# Changing a nanobody against an Alicyclobacillus acetyltransferase

The target is protein acetyllysine N-acetyltransferase from Alicyclobacillus.

Target sequence: MDDVVAGVPLRRLFQPTLWREQPLEAFEAFRIIAREWQRKRPNRAHLALAHADVPVVTQNIDGLHRAAGSKRVIELHGNLRELRCDACGGIFQSALAWKEALPKCPTCGDVLRPGFVLEGEEVRHIARALDWVTEARGLLIVGTELQMTPVRELYEVARRRNVPIAWVGDHAEDWVPYLLGGASGSDSLFCPGEV

Starting nanobody, numbered sequentially along the chain: QVQLQESGGGLVQPGGSLRLSCIASGRTDNIFVVGWFRQVPGKERTFVSGIFLDSGNTYYVNSVKGRFTISRDRAKNTVYLQMNSLKPEDTAVYYCAAIVLYSRPTYWGQGTQVTVSS

Predicted structure:
């Protein structure tokens, strides 16, 4: 992500220092990105995964798997639809960011932060994601990203269990619908960051 | 590593037939699915047909159903695309592609030209 939004390089939006040191600028950039997110639509791979009722573990924060109708989605890096309060643990809708330049926690008054995972923070729901992979009869990895724990750990668990693992890098909108239609009863898939 | 090589393209009149071959070499034992894509200049590659090597299950896009048949010869590590009743709109560069279990990238051949012209 090399774009600049509201005077902030897009990559900085994932850095805790931006939110701590320049929260007004961070929220201005956040509002622009969140509105763009509301215009995005699921692609053919999102829809195929939802129609097949495949469990999805994703690093994407755009919410498109849920928008496509996927019922079992783990968002390892959180999402753009939520804000969080680090002081009290409250979770709120991002709509609060439309009303105020610097959104405050309705419960305790502290400044809110984005609902997505920032650099250096732990991913979310990893134990549940590991449970899903442990029960999987096959793993479909969509995208190019396996460089970070815990995504690599999910792959390693599947590898140790000798489940079939297929990796789709490009053309996921073409491959995924057909792979799901032809797989021999496989009911578990993984979408690590691109679809 | 898997290398894919297409062959069998050429010039044919409408209504004619061609048979494309995709020969796989290298570490071929984990090839899961082989697909054919085609590309018209200036456009993205689009899926045509695919086959799962173990089960033999096949898939076709609607525009080629009934005209194209995908098949495999496992002893020769070769996948074929039999193209019958060819139309001018089938003119494209045809690529084979493979998804290999436990391997990161999708593997692509270099393509073979199919031209359907009267």

All structures and binding effects here come from computation, not from measurement.

## Design 1

Is the nanobody with Asn57Leu, Tyr59Leu, Tyr102Trp and Arg104Ile predicted to bind the target more strongly?

No, it is predicted to bind far more weakly than the parent sequence, the best design so far. In the parent, binder Tyr59 hydrogen-bonds to the target backbone at Gly181 and Gly182, while binder Asn57 grazes the latter. Binder Tyr102 lies against target Arg159, Pro164 and Ile165, and binder Arg104 against target Trp167. The variant has no reliable pose, so the loss of the tyrosine hydroxyls is only a possible cause.

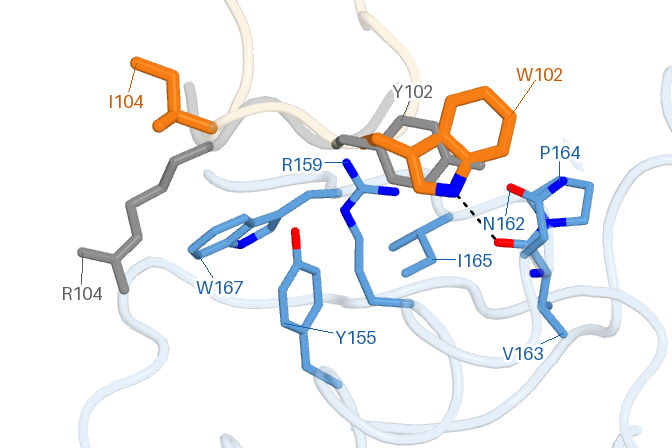
Tyr102Trp and Arg104Ile near target Arg159, Pro164 and Trp167, with old side chains gray, new ones orange and target residues blue. In every panel, a dashed line is a polar contact in that particular model; a bond that most other predictions lack is treated as absent in the text.

## Design 2

Can Gly35Tyr, Tyr59Phe, Ile99Met and Arg104Val be regarded as beneficial for engaging the target?

No, together they are predicted to be highly detrimental. Binder Gly35 in CDR1 and Ile99 in CDR3 both sit by target Trp175, the glycine only just reaching it. A tyrosine ring may not fit where there is no side chain to begin with, though no dependable complex emerges to show this.

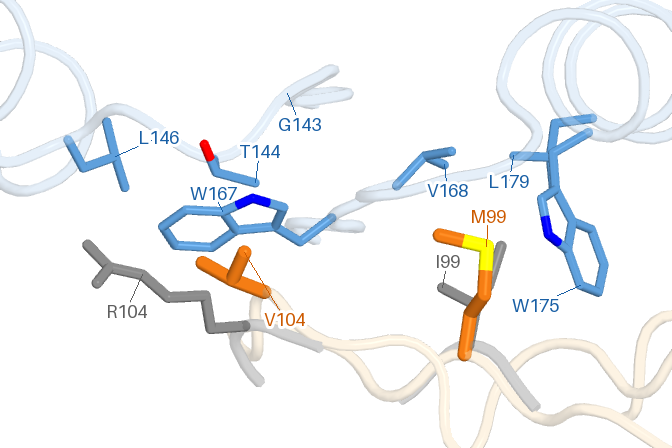
Ile99Met and Arg104Val, laid onto the parent's pose, near target Trp167, Trp175 and Leu179.

## Design 3

Do Tyr59Gln and Arg104Lys hurt binding?

No, predicted binding is essentially unchanged, and the parent sequence stays. Binder Gln59 still rests on target Tyr178 and Gly181 and hydrogen-bonds to that glycine's backbone, but loses target Gly182. Binder Lys104 keeps the positive charge while only brushing target Trp167. Preserving the chemistry, a hydrogen-bonding group and a cation, may be enough here.

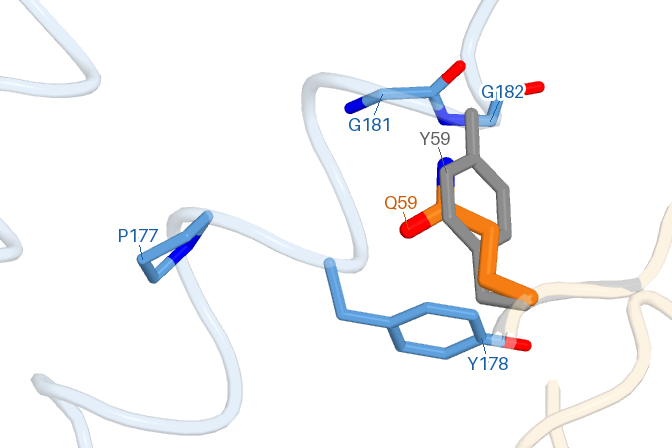
Tyr59Gln beside target Pro177, Tyr178, Gly181 and Gly182.

## Design 4

Are Phe32Leu and Thr106Phe bad news for binding?

Yes, they are predicted to be bad news. In the parent sequence, Phe32 of CDR1 covers target Ala166, and Thr106 of CDR3 leans on target Trp175. Leucine may cover less surface, or phenylalanine may crowd the tryptophan, but the variant's placement is too uncertain to tell.

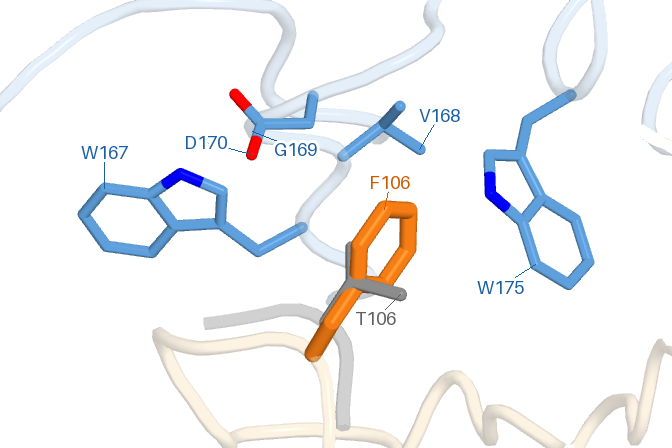
Thr106Phe near target Trp167, Val168 and Trp175.

## Design 5

Are Ile99Tyr and Thr106Asn neutral as far as binding goes?

No, they are computed to be very detrimental. Binder Ile99 normally sits in a hydrophobic patch formed by target Ala166, Trp175 and Leu179, and binder Thr106 touches the same tryptophan. Both replacements are more polar and tyrosine is much bulkier, which plausibly suits the patch poorly. No trustworthy pose is available to check.

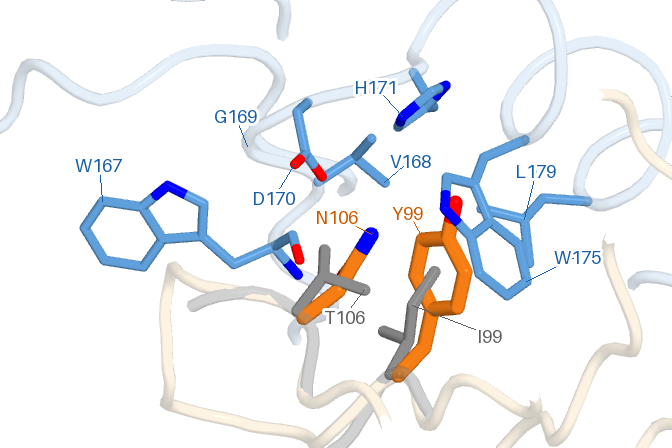
Ile99Tyr and Thr106Asn, laid onto the parent's pose, near target Val168, Trp175 and Leu179.

## Design 6

Is the variant with Gly35Leu, Phe52Leu, Asn57Gly and Tyr102His predicted to bind more strongly?

No, it is expected to bind much more weakly. The parent's Gly35 and Asn57 make only glancing contact, but its Phe52 meets target Leu179 and Gly182, and its Tyr102 hydrogen-bonds to the backbone of target Val163 and Ile165. Shrinking both aromatics or adding bulk at binder position 35 could be responsible, though the new contacts cannot be determined.

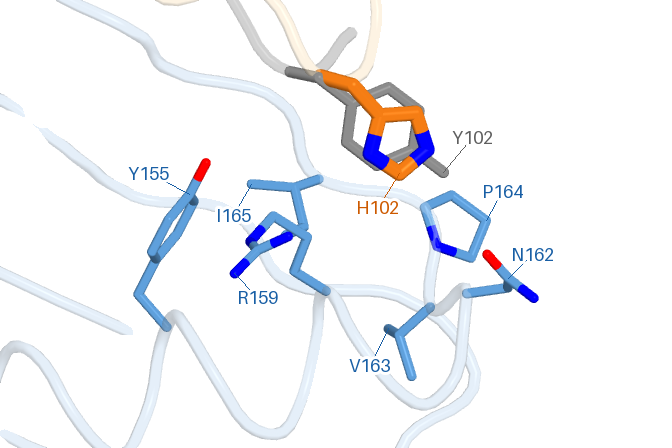
Tyr102His near target Arg159, Val163, Pro164 and Ile165.

## Design 7

Can Tyr59Phe and Ile99Trp be regarded as beneficial?

No, the pair is strongly detrimental in the prediction. Phenylalanine lacks the hydroxyl that binder Tyr59 offers to the target backbone at Gly181 and Gly182. Tryptophan may be too large for the place binder Ile99 holds between target Ala166, Trp175 and Leu179. With no credible pose, neither change can be singled out.

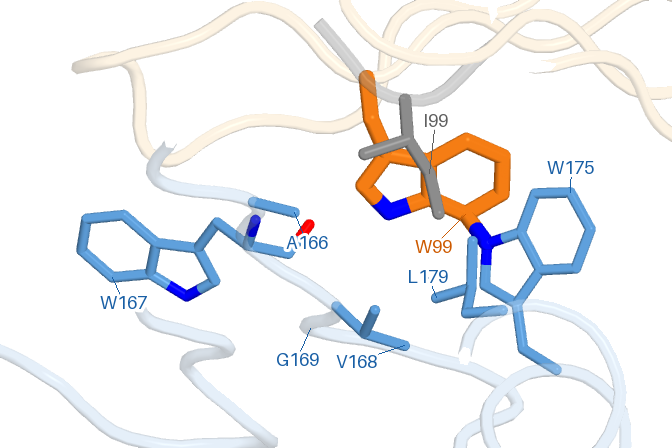
Ile99Trp among target Ala166, Val168, Trp175 and Leu179.

## Design 8

Do Val33Ala and Val34Pro hurt binding?

No, they are predicted to help, and this design becomes the parent sequence. In CDR1, Val33 lies against target Trp175 and Leu179, whereas the smaller Ala33 meets target Tyr178. Binder Val34 has no lasting contact, but Pro34 hydrogen-bonds through its backbone to that same tyrosine. The pair may reshape the loop to receive the ring, although their separate contributions are unknown.

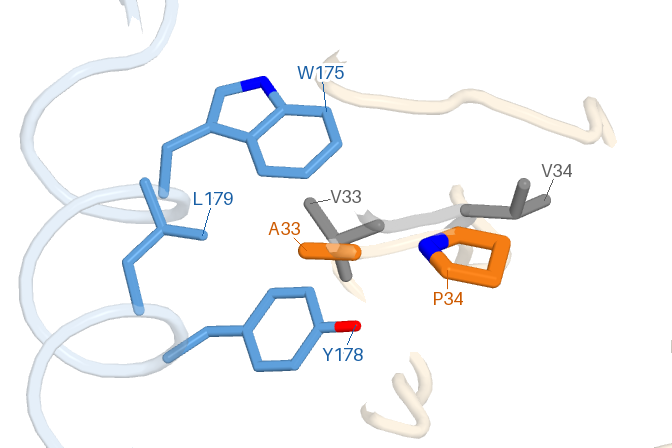
Val33Ala and Val34Pro beside target Trp175, Tyr178 and Leu179.

## Design 9

May I ask whether Gly50Phe and Ala98Trp are bad news for binding?

Yes, the prediction is very bad news. Binder Gly50 in CDR2 just reaches target Tyr178, and binder Ala98 in CDR3 just reaches target Trp175. Light contact need not mean spare room, and large rings here may collide with the target or disturb the nanobody's fold. The variant cannot be placed with confidence.

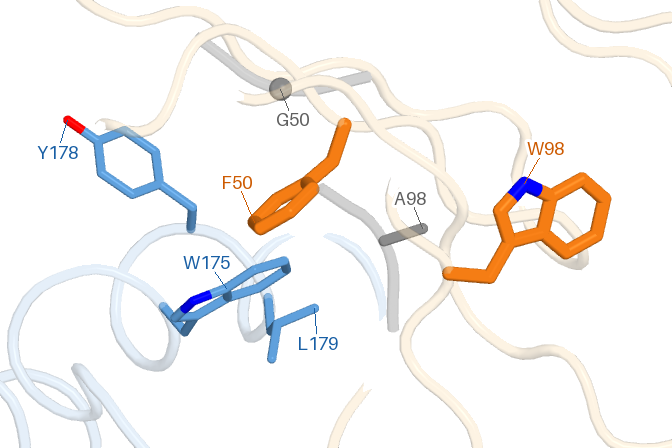
Gly50Phe and Ala98Trp near target Trp175, Tyr178 and Leu179.

## Design 10

Are Pro34Val and Arg104Pro neutral changes?

No, they are predicted to be detrimental. Binder Val34 keeps the backbone hydrogen bond to target Tyr178, so that bond does not require proline. Binder Pro104 still touches target Trp167 and removes a positive charge near target Arg152. Elsewhere, however, binder Ala33 loses target Tyr178 and binder Ile99 loses target Leu179, suggesting that altered loop shapes loosen the central packing.

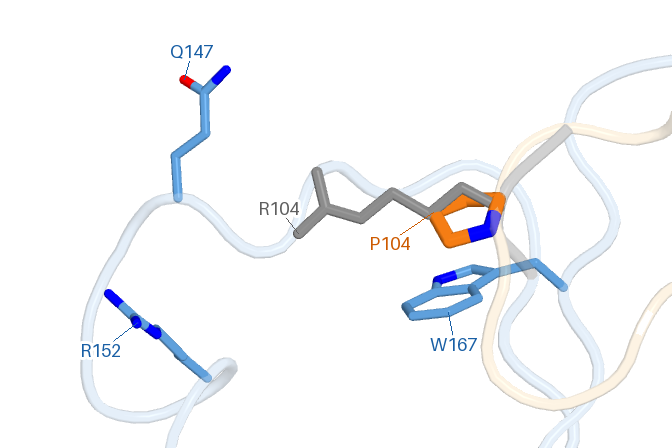
Arg104Pro near target Gln147, Arg152 and Trp167.

## Design 11

Is the variant with Pro34Leu, Gly50Thr, Phe52Ser and Tyr102Phe predicted to bind more strongly?

No, its computed binding is far weaker. The parent's Pro34, Gly50 and Phe52 all border target Tyr178, and serine would give up most of the phenylalanine's hydrophobic surface. Binder Tyr102 also loses its hydroxyl, the likely partner of the target Val163 backbone. These remain inferences because the variant's pose is unresolved.

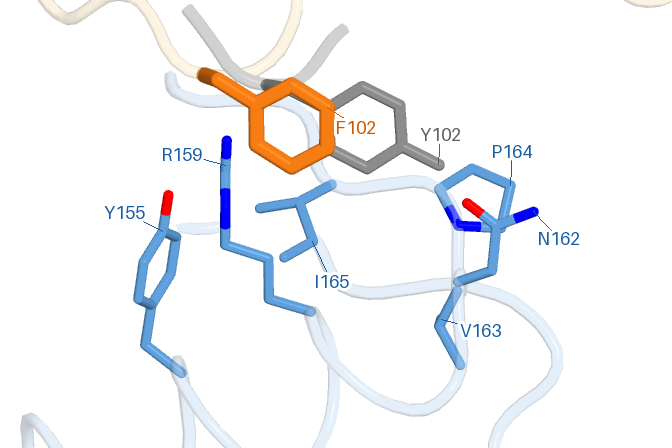
Tyr102Phe beside target Arg159, Val163, Pro164 and Ile165.

## Design 12

Can Asn30Glu, Phe32Leu, Pro34Val and Arg104Glu be regarded as beneficial?

No, their modelled effect is severely detrimental. Binder position 30 makes no steady contact either way. Binder Leu32 only grazes target Leu179, where phenylalanine sits firmly, and binder Val34 lacks the hydrogen bond to target Tyr178. Binder Glu104 scarcely reaches target Trp167. Binder Ile99 and Leu101 lose packing too, so any benefit of a negative charge near target Arg152 appears outweighed.

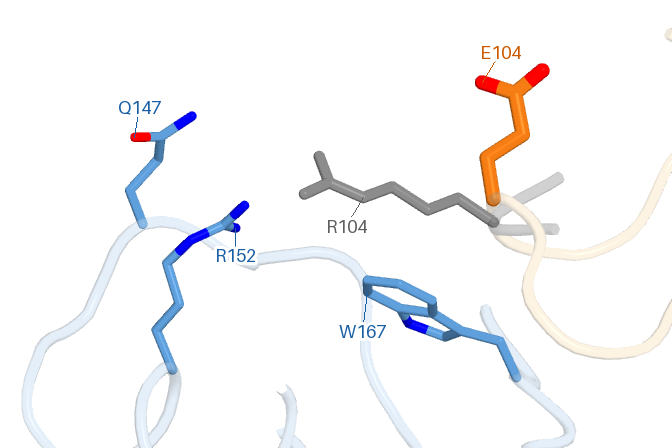
Arg104Glu near target Gln147, Arg152 and Trp167.

## Design 13

Do Ile51Phe, Phe52Asp, Ala97Gly and Thr106Tyr hurt binding?

Yes, they hurt predicted binding badly. In the parent sequence, the Ile51 backbone hydrogen-bonds to target Tyr178, and binder Phe52 covers target Tyr178, Leu179 and Gly182. Binder Ala97 and Thr106 both touch target Trp175. No convincing pose results, but a charge on hydrophobic surface and a changed fit around the tryptophan are plausible costs.

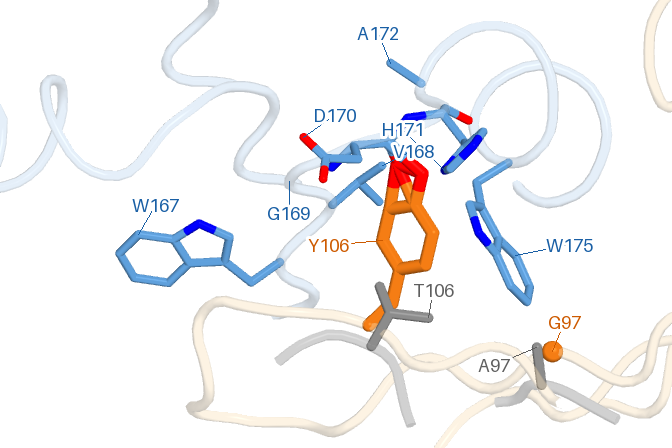
Thr106Tyr and Ala97Gly near target Val168, His171 and Trp175.

## Design 14

Are Ile31Leu, Leu53Trp, Ile99Leu and Pro105Arg bad news for binding?

No, they are predicted to be good news, and all four enter the parent sequence. Binder positions 31, 53 and 105 have no persistent target contact before or after. Binder Leu99 keeps target Trp175 and Leu179 but gives up target Ala166, which binder Phe32 now picks up. Binder Tyr59 also gains target Pro177. The interface may settle differently, but the contacts do not reveal which change helps.

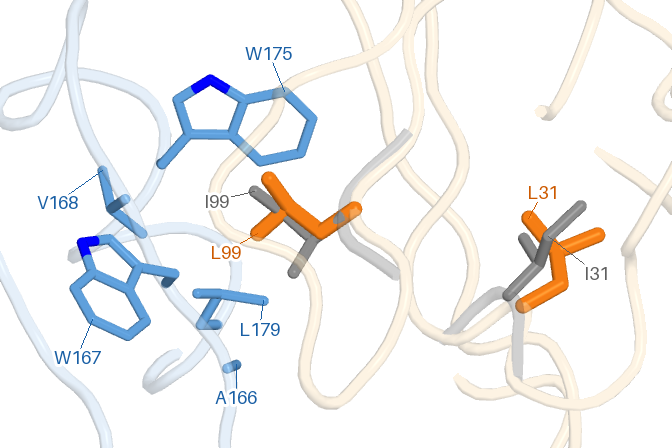
Ile99Leu and Ile31Leu with target Ala166, Trp175 and Leu179.

## Design 15

Are Phe32Lys and Leu99Pro neutral for binding?

No, they are expected to be highly detrimental. Binder Lys32 loses the phenylalanine's hold on target Ala166 and Leu179, and binder Pro99 retains only target Trp175. Binder Tyr59 also leaves target Pro177. A new backbone hydrogen bond from binder Ala33 to target Tyr178 apparently cannot make up for the lost hydrophobic packing.

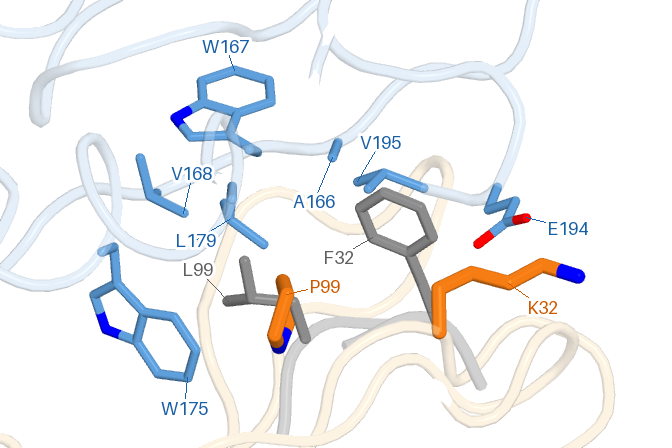
Leu99Pro and Phe32Lys with target Ala166, Trp175 and Leu179.

## Design 16

Is the variant with Tyr59Arg, Ala97Val, Leu99Tyr and Ser103Asn predicted to bind more strongly?

No, it is predicted to bind far more weakly. The parent's Tyr59 rests on target Pro177, Tyr178 and Gly181, while its Ser103 skims target Trp167. Binder Ala97 and Leu99 both press on target Trp175, so enlarging them together may overcrowd it. Without a reliable structure, the cause stays open.

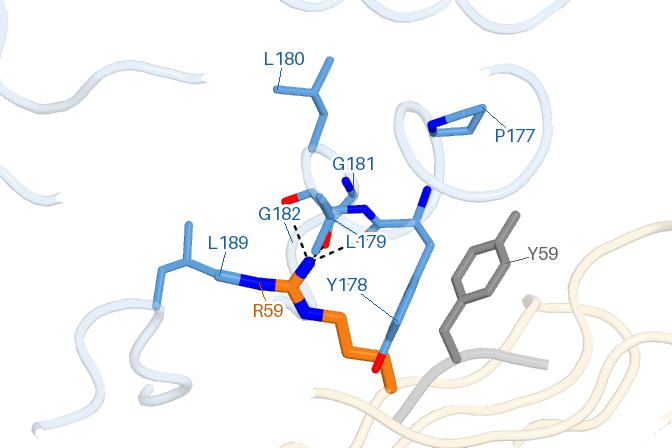
Tyr59Arg near target Pro177, Tyr178 and Gly181.

## Design 17

Can Leu99Met and Tyr102Trp be regarded as beneficial?

No, they are computed to be detrimental. Binder Met99 keeps target Trp175 and Leu179 and adds target Trp167 and Val168. Binder Trp102 retains the tyrosine's packing partners and its hydrogen bonds to the target backbone. The contacts do not explain the decline: touching more residues need not mean fitting better.

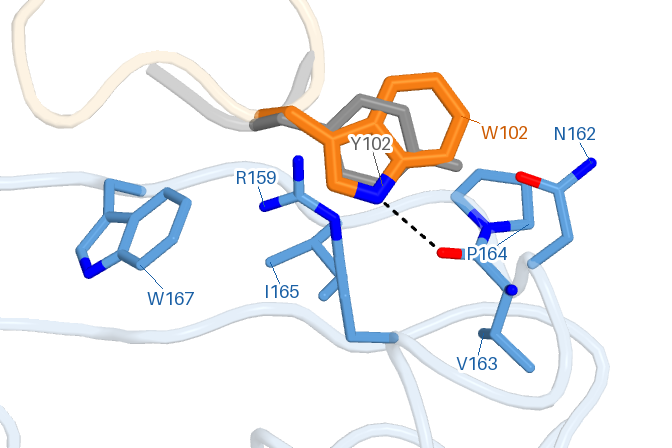
Tyr102Trp beside target Arg159, Val163, Pro164 and Ile165.

## Design 18

Do Pro34Val, Ile51Pro, Leu101Phe and Thr106Ser hurt binding?

Yes, predicted binding suffers greatly. Binder Pro51 keeps its backbone hydrogen bond to target Tyr178, but binder Val34 does not. Binder Phe101 trades leucine's packing on target Pro164 and Ala166 for faint contact, and binder Ser106, lacking threonine's methyl, lets go of target Trp175. Binder Ala33 and Tyr59 also lose contacts. This widespread loosening probably outweighs a new hydrogen bond from binder Arg104 to the target Thr144 backbone.

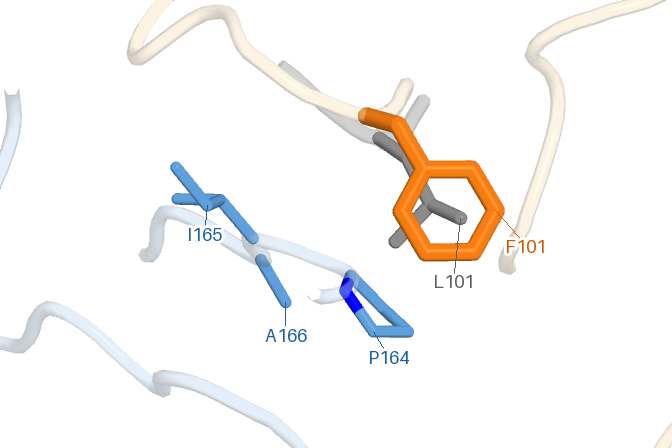
Leu101Phe beside target Pro164, Ile165 and Ala166.

## Which design comes out best?

Design 14 does, carrying Ile31Leu, Val33Ala, Val34Pro, Leu53Trp, Ile99Leu and Pro105Arg. It is predicted to bind far better than the starting nanobody, and its interface is modelled with confidence.

Final sequence: QVQLQESGGGLVQPGGSLRLSCIASGRTDNLFAPGWFRQVPGKERTFVSGIFWDSGNTYYVNSVKGRFTISRDRAKNTVYLQMNSLKPEDTAVYYCAALVLYSRRTYWGQGTQVTVSS

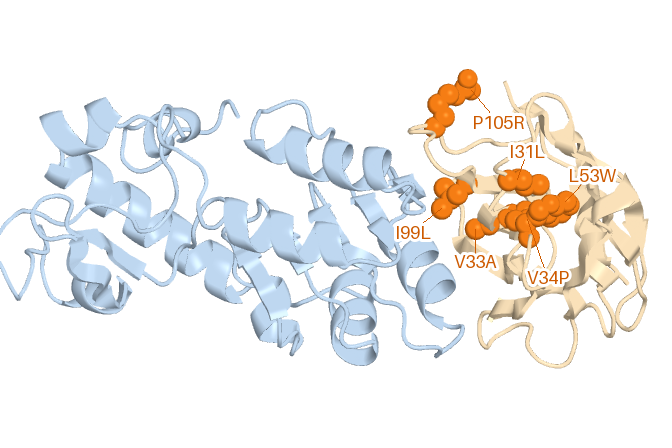
The whole final complex, with the target pale blue, the binder pale orange and side chains that differ from the start as orange spheres.

## What does this target want from a binder?

The predictions favor a close hydrophobic fit around the target helix bearing Trp175, Tyr178 and Leu179. The binder supplies aromatics at 32 and 52, small side chains at 33 and 97, a medium aliphatic at 99 and threonine at 106. Its Pro34 and Ile51 backbones hydrogen-bond to target Tyr178, while its framework Phe37, Phe47 and Trp108 extend the cover toward target His171 and Asp174.

Along the neighboring target strand, the favored design has Leu101 on target Pro164 and Ala166, and Tyr102 pairing backbones with target Ile165. Binder Arg104 lies on target Trp167 and forms a salt bridge with target Glu145. Lysine there, together with glutamine for binder Tyr59, is tolerated in the starting nanobody.

The predictions disfavor designs with added bulk at binder positions 35, 50 or 98, aromatics at 99 or 106, proline at 99, charges at 32 or 52, or replacements for Pro34 or Tyr102. Because every design combines changes, these preferences are inferred from groups and are not established for any single residue.